Student: The target is a TusA family sulfurtransferase, with this sequence: MPLRWPAPAPPAPASASPTIPTPASASIGCWCLTTDPQTLDCRGLKCPLPVLKLEKRLDETASGAQFVVLATDPMARIDIPLHCRQHGHACTVSEADGVLRFAIVHA

The starting design is a 90-residue minibinder: GGSGDEEELERLVEPRAEKIMKMARENPEEYAGVIEILDYAMEEVAENGLSYDEAEALTFKLSKENGLSPEMFFKIMVLFHYFYMKYFAQ

Folding the sequences together gives this model.
């Protein structure tokens, strides 16, 4: 018996976390951690969760942002590069100690 | 615990799956291949007790054989995960 696909779920409520603004001071500037590499830890996550996590982070960042994604699901070797190719992001894959590492540049 | 991060990501799957299902209902010819592959894979899980990894590999193999675009490949994998977890991963 084939599975019957469920009806659409009701809309979810919106939620947002407030951000505390930094007080003005003589030391406020670009020295902060704005250039830190963004590492997404997707180890232990099964497809498609690593790609969904990456998509969320990319939506929160600007063109030119650099990411490192760590994954252990073998399917990530396929999923993440395909997603990047589809959206024009640069993606370089390496592997060490059973962990896949994806160096990604946001297009 | 570290398990809360995975549950948060799982909550992202359902709205994406619902969006894809809406597009499939609105564009049945475009999504016919996706639906047929997924239906076959889910039936194999039900009939033969395939593990997640076995069903995933089958779904991927059929997607390649049917030439699904990268966009459609992502969509079928979202739906695969959603239905497997909803109906078989208990």
């Amino acid at each position: 018996m084939p599975l019957r696909w469920p009806a659409p779920a009701p809309p979810a409520p919106a939620s947002a976390s407030p951000t505390i603004p930094t007080p003005a001071s003589a030391s406020i500037g670009c020295w902060c951690l704005t250039t830190d590499p963004q590492t997404l830890d997707c180890r232990g996550l099964k497809c498609p969760l690593p790609v969904l996590k990456l998509e969320k982070r990319l939506d929160e960042t600007a063109s030119g942002a650099q990411f490192v994604v760590l994954a252990t699901d073998p399917m990530a070797r396929i999923d993440i590069p395909l997603h990047c190719r589809q959206h024009g992001h640069a993606c370089t894959v390496s592997e060490a100690d059973g962990v896949l590492r994806f160096a990604i540049v946001h297009a | 615990g570290g398990s809360g991060d995975e549950e948060e990501l799982e909550r992202l799957v359902e709205p994406r799956a619902e969006k894809i299902m809406k597009m499939a209902r609105e564009n049945p010819e475009e999504y016919a291949g996706v639906i047929e592959i997924l239906d076959y894979a889910m039936e194999e899980v039900a009939e033969n007790g395939l593990s997640y990894d076995e069903a995933e590999a089958l779904t991927f193999k059929l997607s390649k054989e049917n030439g699904l675009s990268p966009e459609m490949f992502f969509k079928i994998m979202v739906l695969f995960h959603y239905f497997y977890m909803k109906y078989f991963a208990q």

Where do they meet?

Tutor: The binder's helices cover a nonpolar stretch of the target around Cys47, Pro48, Leu49 and Leu52, and a neighboring patch of Met75, Ile78 and Leu82. Charged target residues, including Lys46, Lys53, Glu55, Lys56, Asp73 and Asp79, border these surfaces, and a proline-rich N-terminal loop lies alongside. All the structures and effects here are model predictions, untested by experiment. Each variant is built on, and compared with, the best design so far, called the parent sequence.

Student: Is the binder variant Asp53→Ala/Glu71→Arg predicted to bind more strongly?

Tutor: No, it is predicted to bind more weakly. Binder Asp53, in helix 3, forms a salt bridge with target Lys46, while Glu71, in helix 4, grazes target Gln86. The variant cannot be placed reliably on the target. Alanine cannot keep the bridge, a plausible cost, but either swap could be responsible.

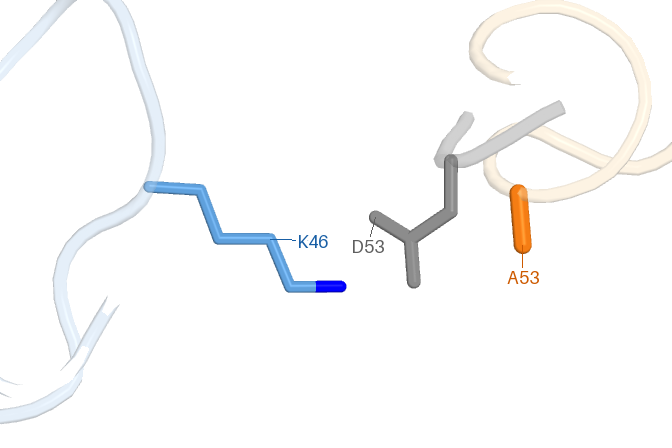
Asp53→Ala beside target Lys46, with the old side chain in gray, the new one in orange and the target in blue. The close-ups each come from a single predicted structure, whose polar contacts are dashed; the text goes by what most predictions agree on, which may be fewer bonds.

Student: Is Arg16→Met a gain-of-affinity swap?

Tutor: No, it reduces predicted affinity. Arg16, in the binder's first helix, pairs with target Glu55. Methionine is also long and flexible but has no charge to offer that carboxylate, which may be why no dependable binding pose emerges.

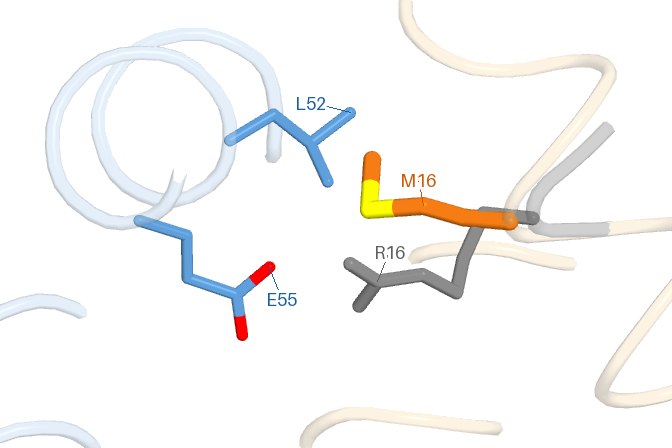
Arg16→Met, overlaid on the parent's pose, near target Leu52 and Glu55.

Student: Is binding impaired by Glu6→Leu?

Tutor: Yes, modelled binding is impaired. Binder Glu6, in helix 1, rests against target Leu45. Leucine might seem a natural partner there, yet the binder's placement becomes uncertain. The contacts don't explain this result.

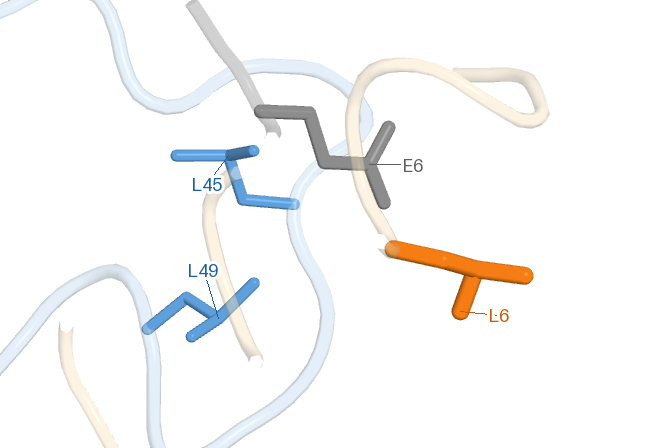
Glu6→Leu, overlaid on the parent's pose, near target Leu45 and Leu49.

Student: Glu8→Gln/Met21→Val would impair recognition of the target. True?

Tutor: True, recognition is expected to suffer. Both positions lie in binder helix 1, where Glu8 forms a salt bridge with target Lys56 and Met21 has no lasting target contact. The variant has no trustworthy pose. Neutralizing Glu8 could be the cause, but so could putting valine, a poorer helix former, at position 21.

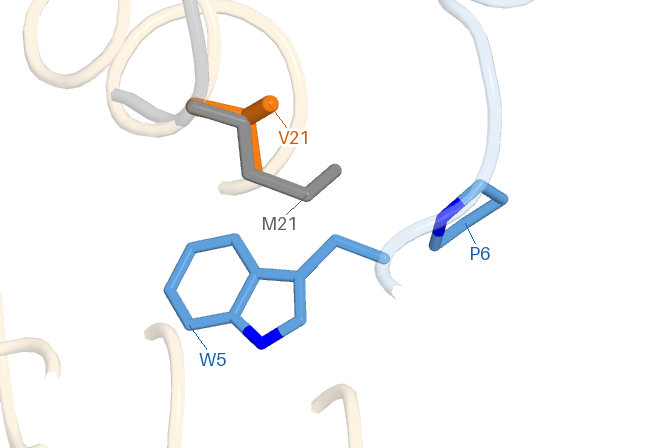
Met21→Val, overlaid on the parent's pose, with target Trp5 and Pro6.

Student: Explain what Phe73→Arg/Tyr82→Glu does to binding.

Tutor: It greatly enhances predicted binding, and this variant becomes the parent sequence. Both swaps are in binder helix 4. Phe73 lies against target Met75 and Ile78, whereas Arg73 forms a salt bridge with target Asp79. Tyr82 has no consistent partner, whereas Glu82 touches target Pro8.

The binder also shifts. Its Val13 meets target Leu52, its Phe74 meets target Cys47, and its Glu71 hydrogen-bonds to target Gln86, while its Pro70 eases off target Leu82. Pairing a charge at the edge of the nonpolar patch plausibly helps, but the swaps arrive together, so neither takes sole credit.

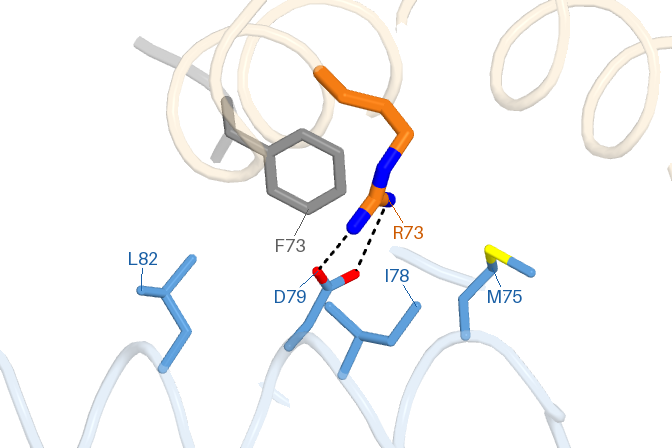
Phe73→Arg among target Met75, Ile78, Asp79 and Leu82.

Student: Would the binder bind better or worse after Glu43→Gln?

Tutor: Far worse, according to the prediction. In the parent sequence, Glu43 of helix 2 lies against target Arg4 and forms a salt bridge with it. Neutral glutamine holds no target contact. The pose moves, and binder Glu56 and Phe60 lose their packing against target Met75 and Ile78, respectively. The bridge may help position this particular parent.

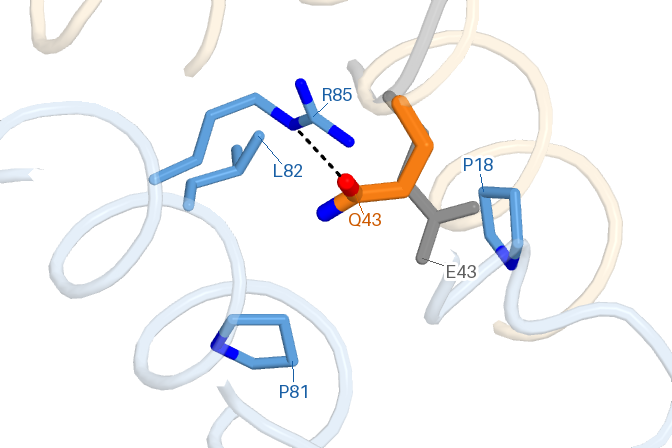
Glu43→Gln, with the parent overlaid on the new pose, and target Pro18, Pro81, Leu82 and Arg85.

Student: Is the Pro70→Asp variant predicted to bind more strongly?

Tutor: Yes, computed binding is stronger, so Asp70 joins Arg73 and Glu82 in the parent sequence. Pro70, near the start of binder helix 4, only skims target Ile78, Asp79 and Leu82; aspartate settles against Ile78. Binder Asp53 also gains packing against target Lys46, and binder Glu71 against target Gln86. Aspartate often suits the first turn of a helix, so it may help seat this end.

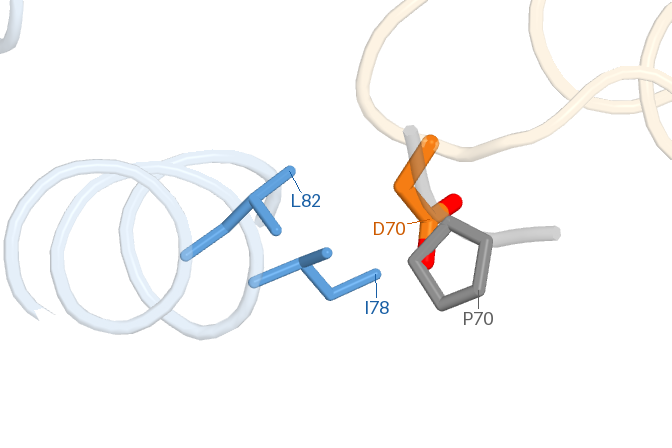
Pro70→Asp beside target Ile78 and Leu82.

Student: Does Ala32→Lys bring a gain in affinity?

Tutor: No, predicted affinity is essentially unchanged. Neither side chain at this position in binder helix 2 keeps contact with the target, so the added charge presumably has nothing to engage. The parent sequence keeps alanine.

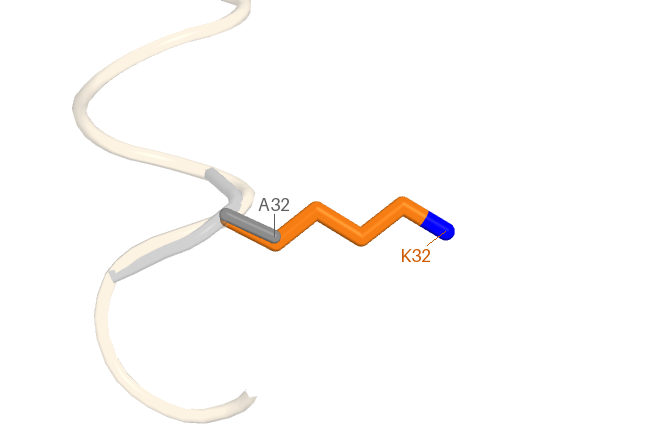
Ala32→Lys, with the parent overlaid on the new pose and no target residue close enough to draw.

Student: Is binding impaired by Glu10→Asn/Met21→Leu?

Tutor: Yes, severely, in the model. Neither helix 1 residue has a stable target contact in the parent sequence, yet the variant finds no convincing pose, so direct contacts offer no explanation. The binder's own fold might be disturbed. Both variants that replace Met21 fare worse, but each carries a second swap.

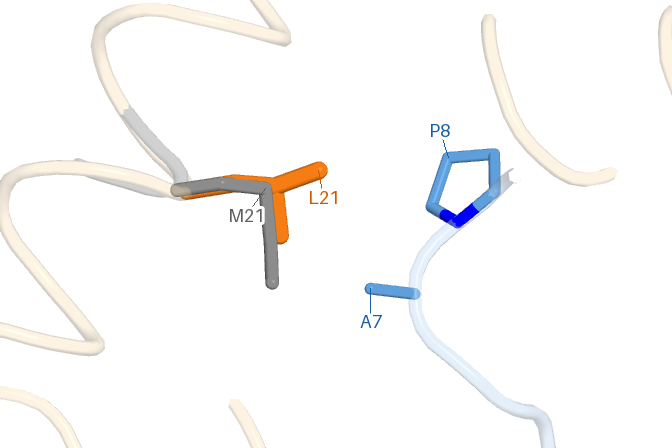
Met21→Leu, overlaid on the parent's pose, with target Ala7 and Pro8.

Student: Glu43→Lys would impair recognition. True?

Tutor: Not true; predicted recognition stays steady. In this parent sequence, Glu43 only brushes target Arg4 and Trp5, and lysine engages neither. The pose shifts and binder Asp53 loses its packing against target Lys46, at no evident cost. The earlier glutamine swap removes a salt bridge that this parent lacks, which may explain why even charge reversal is now tolerated. Glu43 stays.

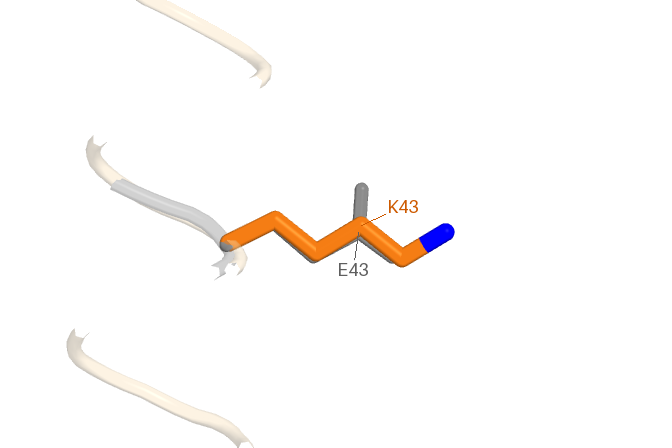
Glu43→Lys, with the parent overlaid on the new pose and no target residue within drawing range.

Student: What does Tyr52→Ala do to binding?

Tutor: It sharply impairs predicted binding. Tyr52, in binder helix 3, lies along target Lys46 and hydrogen-bonds to the backbone of target Cys47. Alanine does neither, and binder Glu71 also loses its packing against target Gln86. This spot seems to suit a large ring tipped with a hydrogen-bonding group.

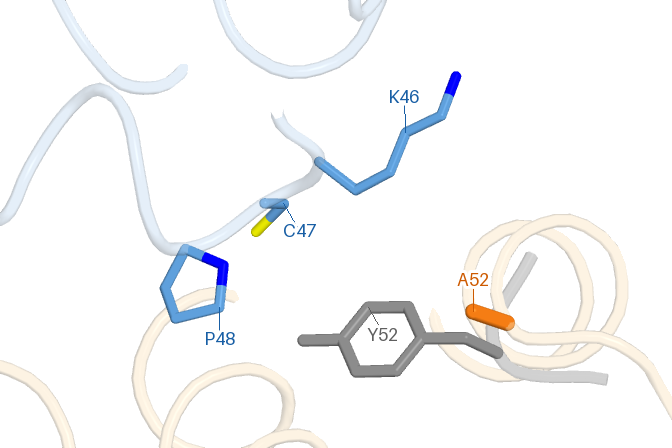
Tyr52→Ala beside target Lys46, Cys47 and Pro48.

Student: Would binding be better or worse after Asp5→Glu/Arg11→Ala?

Tutor: Neither; it is expected to be similar. Binder Asp5 pairs with target Lys53 in the starting design, but by now neither helix 1 position holds a target contact, before or after the swaps. Binder Asp53 and Glu71 lose packing against target Lys46 and Gln86, suggesting that this packing is dispensable. The parent sequence stands.

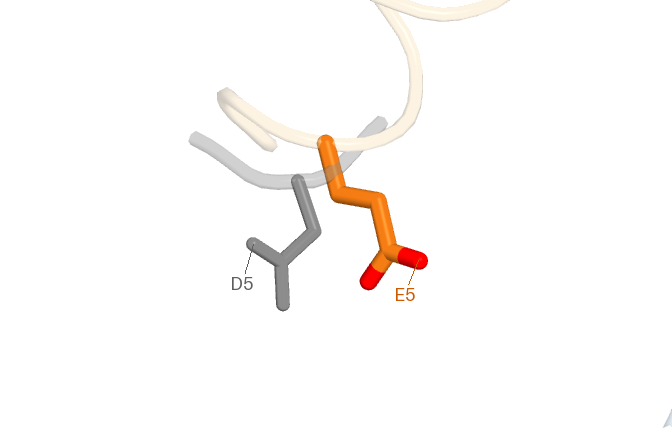
Asp5→Glu, with no target residue near enough to show.

Student: Is the Gly2→Ser/Arg16→Glu variant predicted to bind more strongly?

Tutor: No, its predicted binding is much weaker. Binder position 2 makes no regular target contact either way. Arg16, however, leans on target Leu52 and pairs with target Glu55. Glutamate loses both contacts, and the binder adopts a different pose. Repulsion from Glu55 is a reasonable inference: Ser2 cannot be cleared, but the methionine variant also argues for a positive charge here.

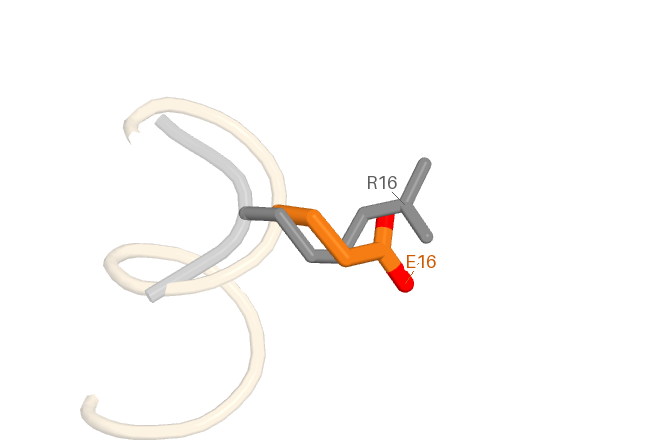
Arg16→Glu, with the parent overlaid on the new pose and no target residue close enough to draw.

Student: Is Glu14→Trp/Asp53→Gln a gain-of-affinity pair?

Tutor: No, computed affinity falls steeply. Glu14, in binder helix 1, just reaches target Pro10, while binder Asp53 has both packing and a salt bridge with target Lys46. No reliable complex emerges. This is another setback involving an uncharged position 53, though the bulky tryptophan could also be to blame.

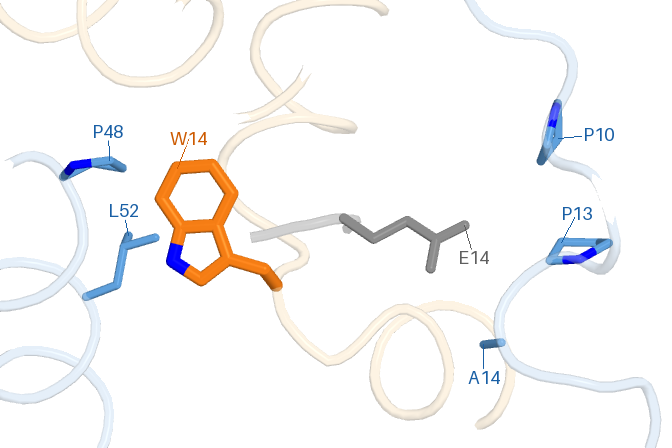
Glu14→Trp, overlaid on the parent's pose, with target Pro10, Pro13, Ala14, Pro48 and Leu52.

Student: Is binding impaired by Leu9→Pro?

Tutor: Yes, predicted binding is heavily impaired. Binder Leu9 nestles among target Leu45, Leu49 and Lys53. Proline keeps none of those contacts, and the binder docks differently. Proline also lacks the backbone NH that a helix uses for hydrogen bonding, so lost packing and distortion of helix 1 may both contribute.

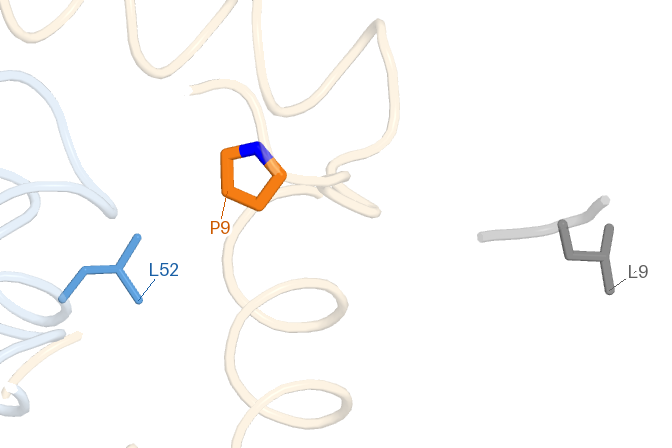
Leu9→Pro, with the parent overlaid on the new pose, near target Leu52.

Student: Glu14→Lys/Asp70→Pro would impair recognition. True?

Tutor: True, and the predicted loss is large. Binder Lys14 gives up the faint contact with target Pro10, while the restored Pro70 still touches target Ile78. The pose shifts, costing binder Leu12 its packing against target Leu52 and binder Asp53 its packing against target Lys46. Undoing the favorable Asp70 swap probably contributes, but the charge reversal at position 14 may matter too.

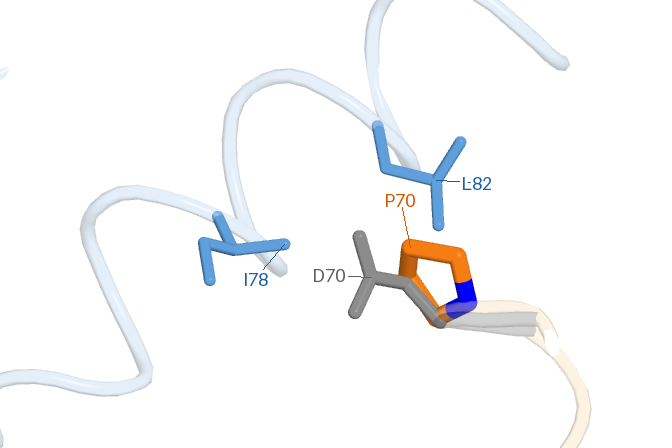
Asp70→Pro, with the parent overlaid on the new pose, beside target Ile78 and Leu82.

Student: Explain what Glu71→Leu does to binding.

Tutor: It greatly weakens modelled binding. Binder Glu71 sits against target Leu82 and Gln86 and hydrogen-bonds to the latter. Leucine still touches Gln86 but cannot make that bond. The binder shifts, and its Leu9, Asp53 and Glu56 lose packing against target Lys53, Lys46 and Met75, respectively. The hydrogen bond may help align the wider interface.

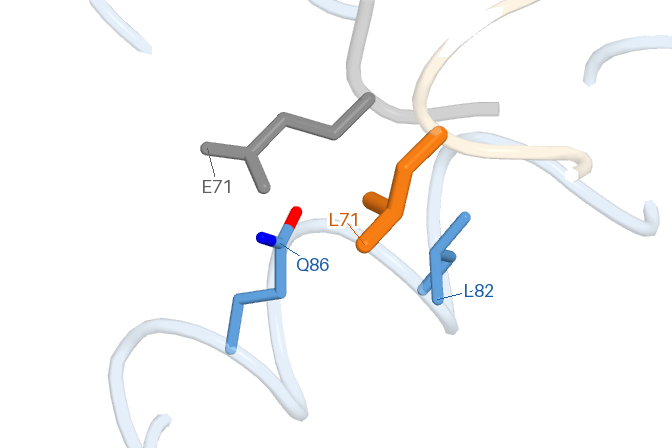
Glu71→Leu beside target Leu82 and Gln86.

Student: Would the binder do better or worse after Phe88→Trp?

Tutor: Neither; predicted binding is similar. Phe88, near the end of binder helix 4, touches target Trp5. The larger ring loses that contact, but binder Leu38 meets Trp5 instead, perhaps compensating. Binder Asp53 and Glu71 again shed some packing without apparent penalty. The swap is not carried forward.

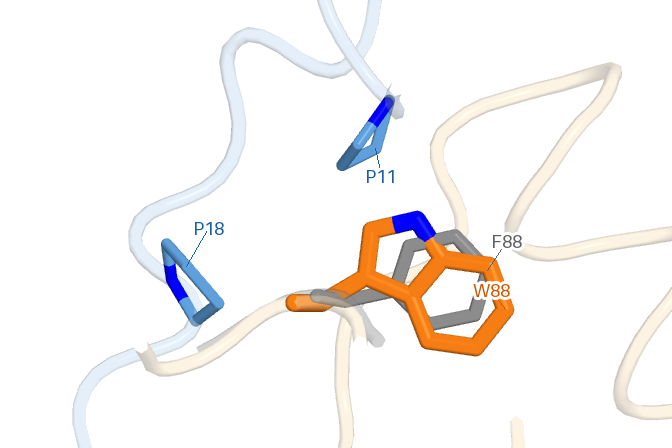
Phe88→Trp, with the parent overlaid on the new pose, near target Pro11 and Pro18.

Student: Is the Arg73→Lys variant predicted to bind more strongly?

Tutor: No, it is predicted to bind far more weakly. Binder Arg73 bridges to target Asp79, whereas lysine, despite the same charge, finds no steady partner. The pose shifts, binder Glu71 loses both its hydrogen bond and its packing with target Gln86, and binder Asp53 loses its packing against target Lys46. Arginine's longer reach and broad guanidinium group probably make the difference.

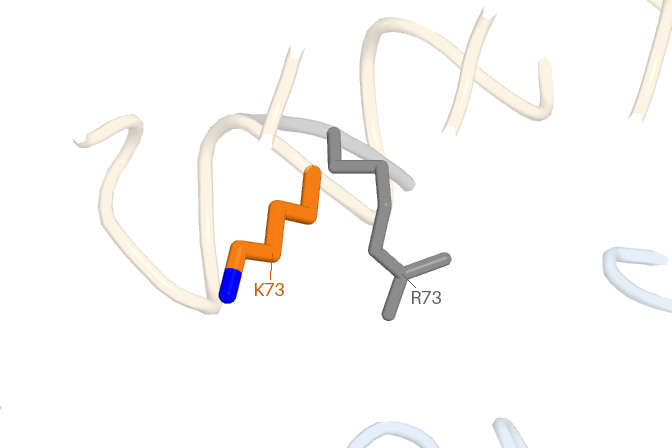
Arg73→Lys, with the parent overlaid on the new pose and no target residue near enough to show.

Student: Which design comes out best overall?

Tutor: The one carrying Pro70→Asp/Phe73→Arg/Tyr82→Glu, which has a confidently modelled interface and is predicted to bind far better than the start. Its sequence is: GGSGDEEELERLVEPRAEKIMKMARENPEEYAGVIEILDYAMEEVAENGLSYDEAEALTFKLSKENGLSDEMRFKIMVLFHEFYMKYFAQ

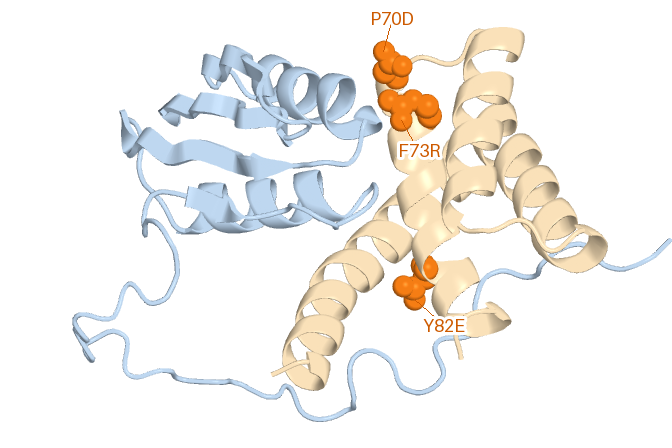
The final complex, with the target in pale blue, the binder in pale orange, and binder Asp70, Arg73 and Glu82 as orange spheres.

Student: So what does this target want from a binder?

Tutor: The predictions favor a nonpolar center surrounded by well-matched polar groups. On the binder, Leu9 and Val13 cover the target's leucines, while Phe74, Met77, Val78 and His81 gather around target Cys47 and Pro48, and Phe60 covers target Met75 and Ile78. Of these, only Leu9 is varied, so the case for the rest comes from the modelled structure.

Around that center, single swaps support four binder side chains: arginine at 16 for target Glu55, tyrosine at 52 for target Lys46 and the Cys47 backbone, glutamate at 71 for target Gln86, and arginine at 73 for target Asp79. Aspartate is preferred to proline at binder position 70. Acidic residues at binder positions 8 and 53, facing target Lys56 and Lys46, look worth keeping, though that evidence comes from paired swaps. Binder Glu82 has no steady contact in the final complex, and its own contribution is unknown.

The predictions discourage stripping those polar partners, substituting lysine for Arg73, or putting proline at position 9. They also urge caution at binder positions 6, 10, 14 and 21, where variants lose predicted affinity despite little direct contact with the target.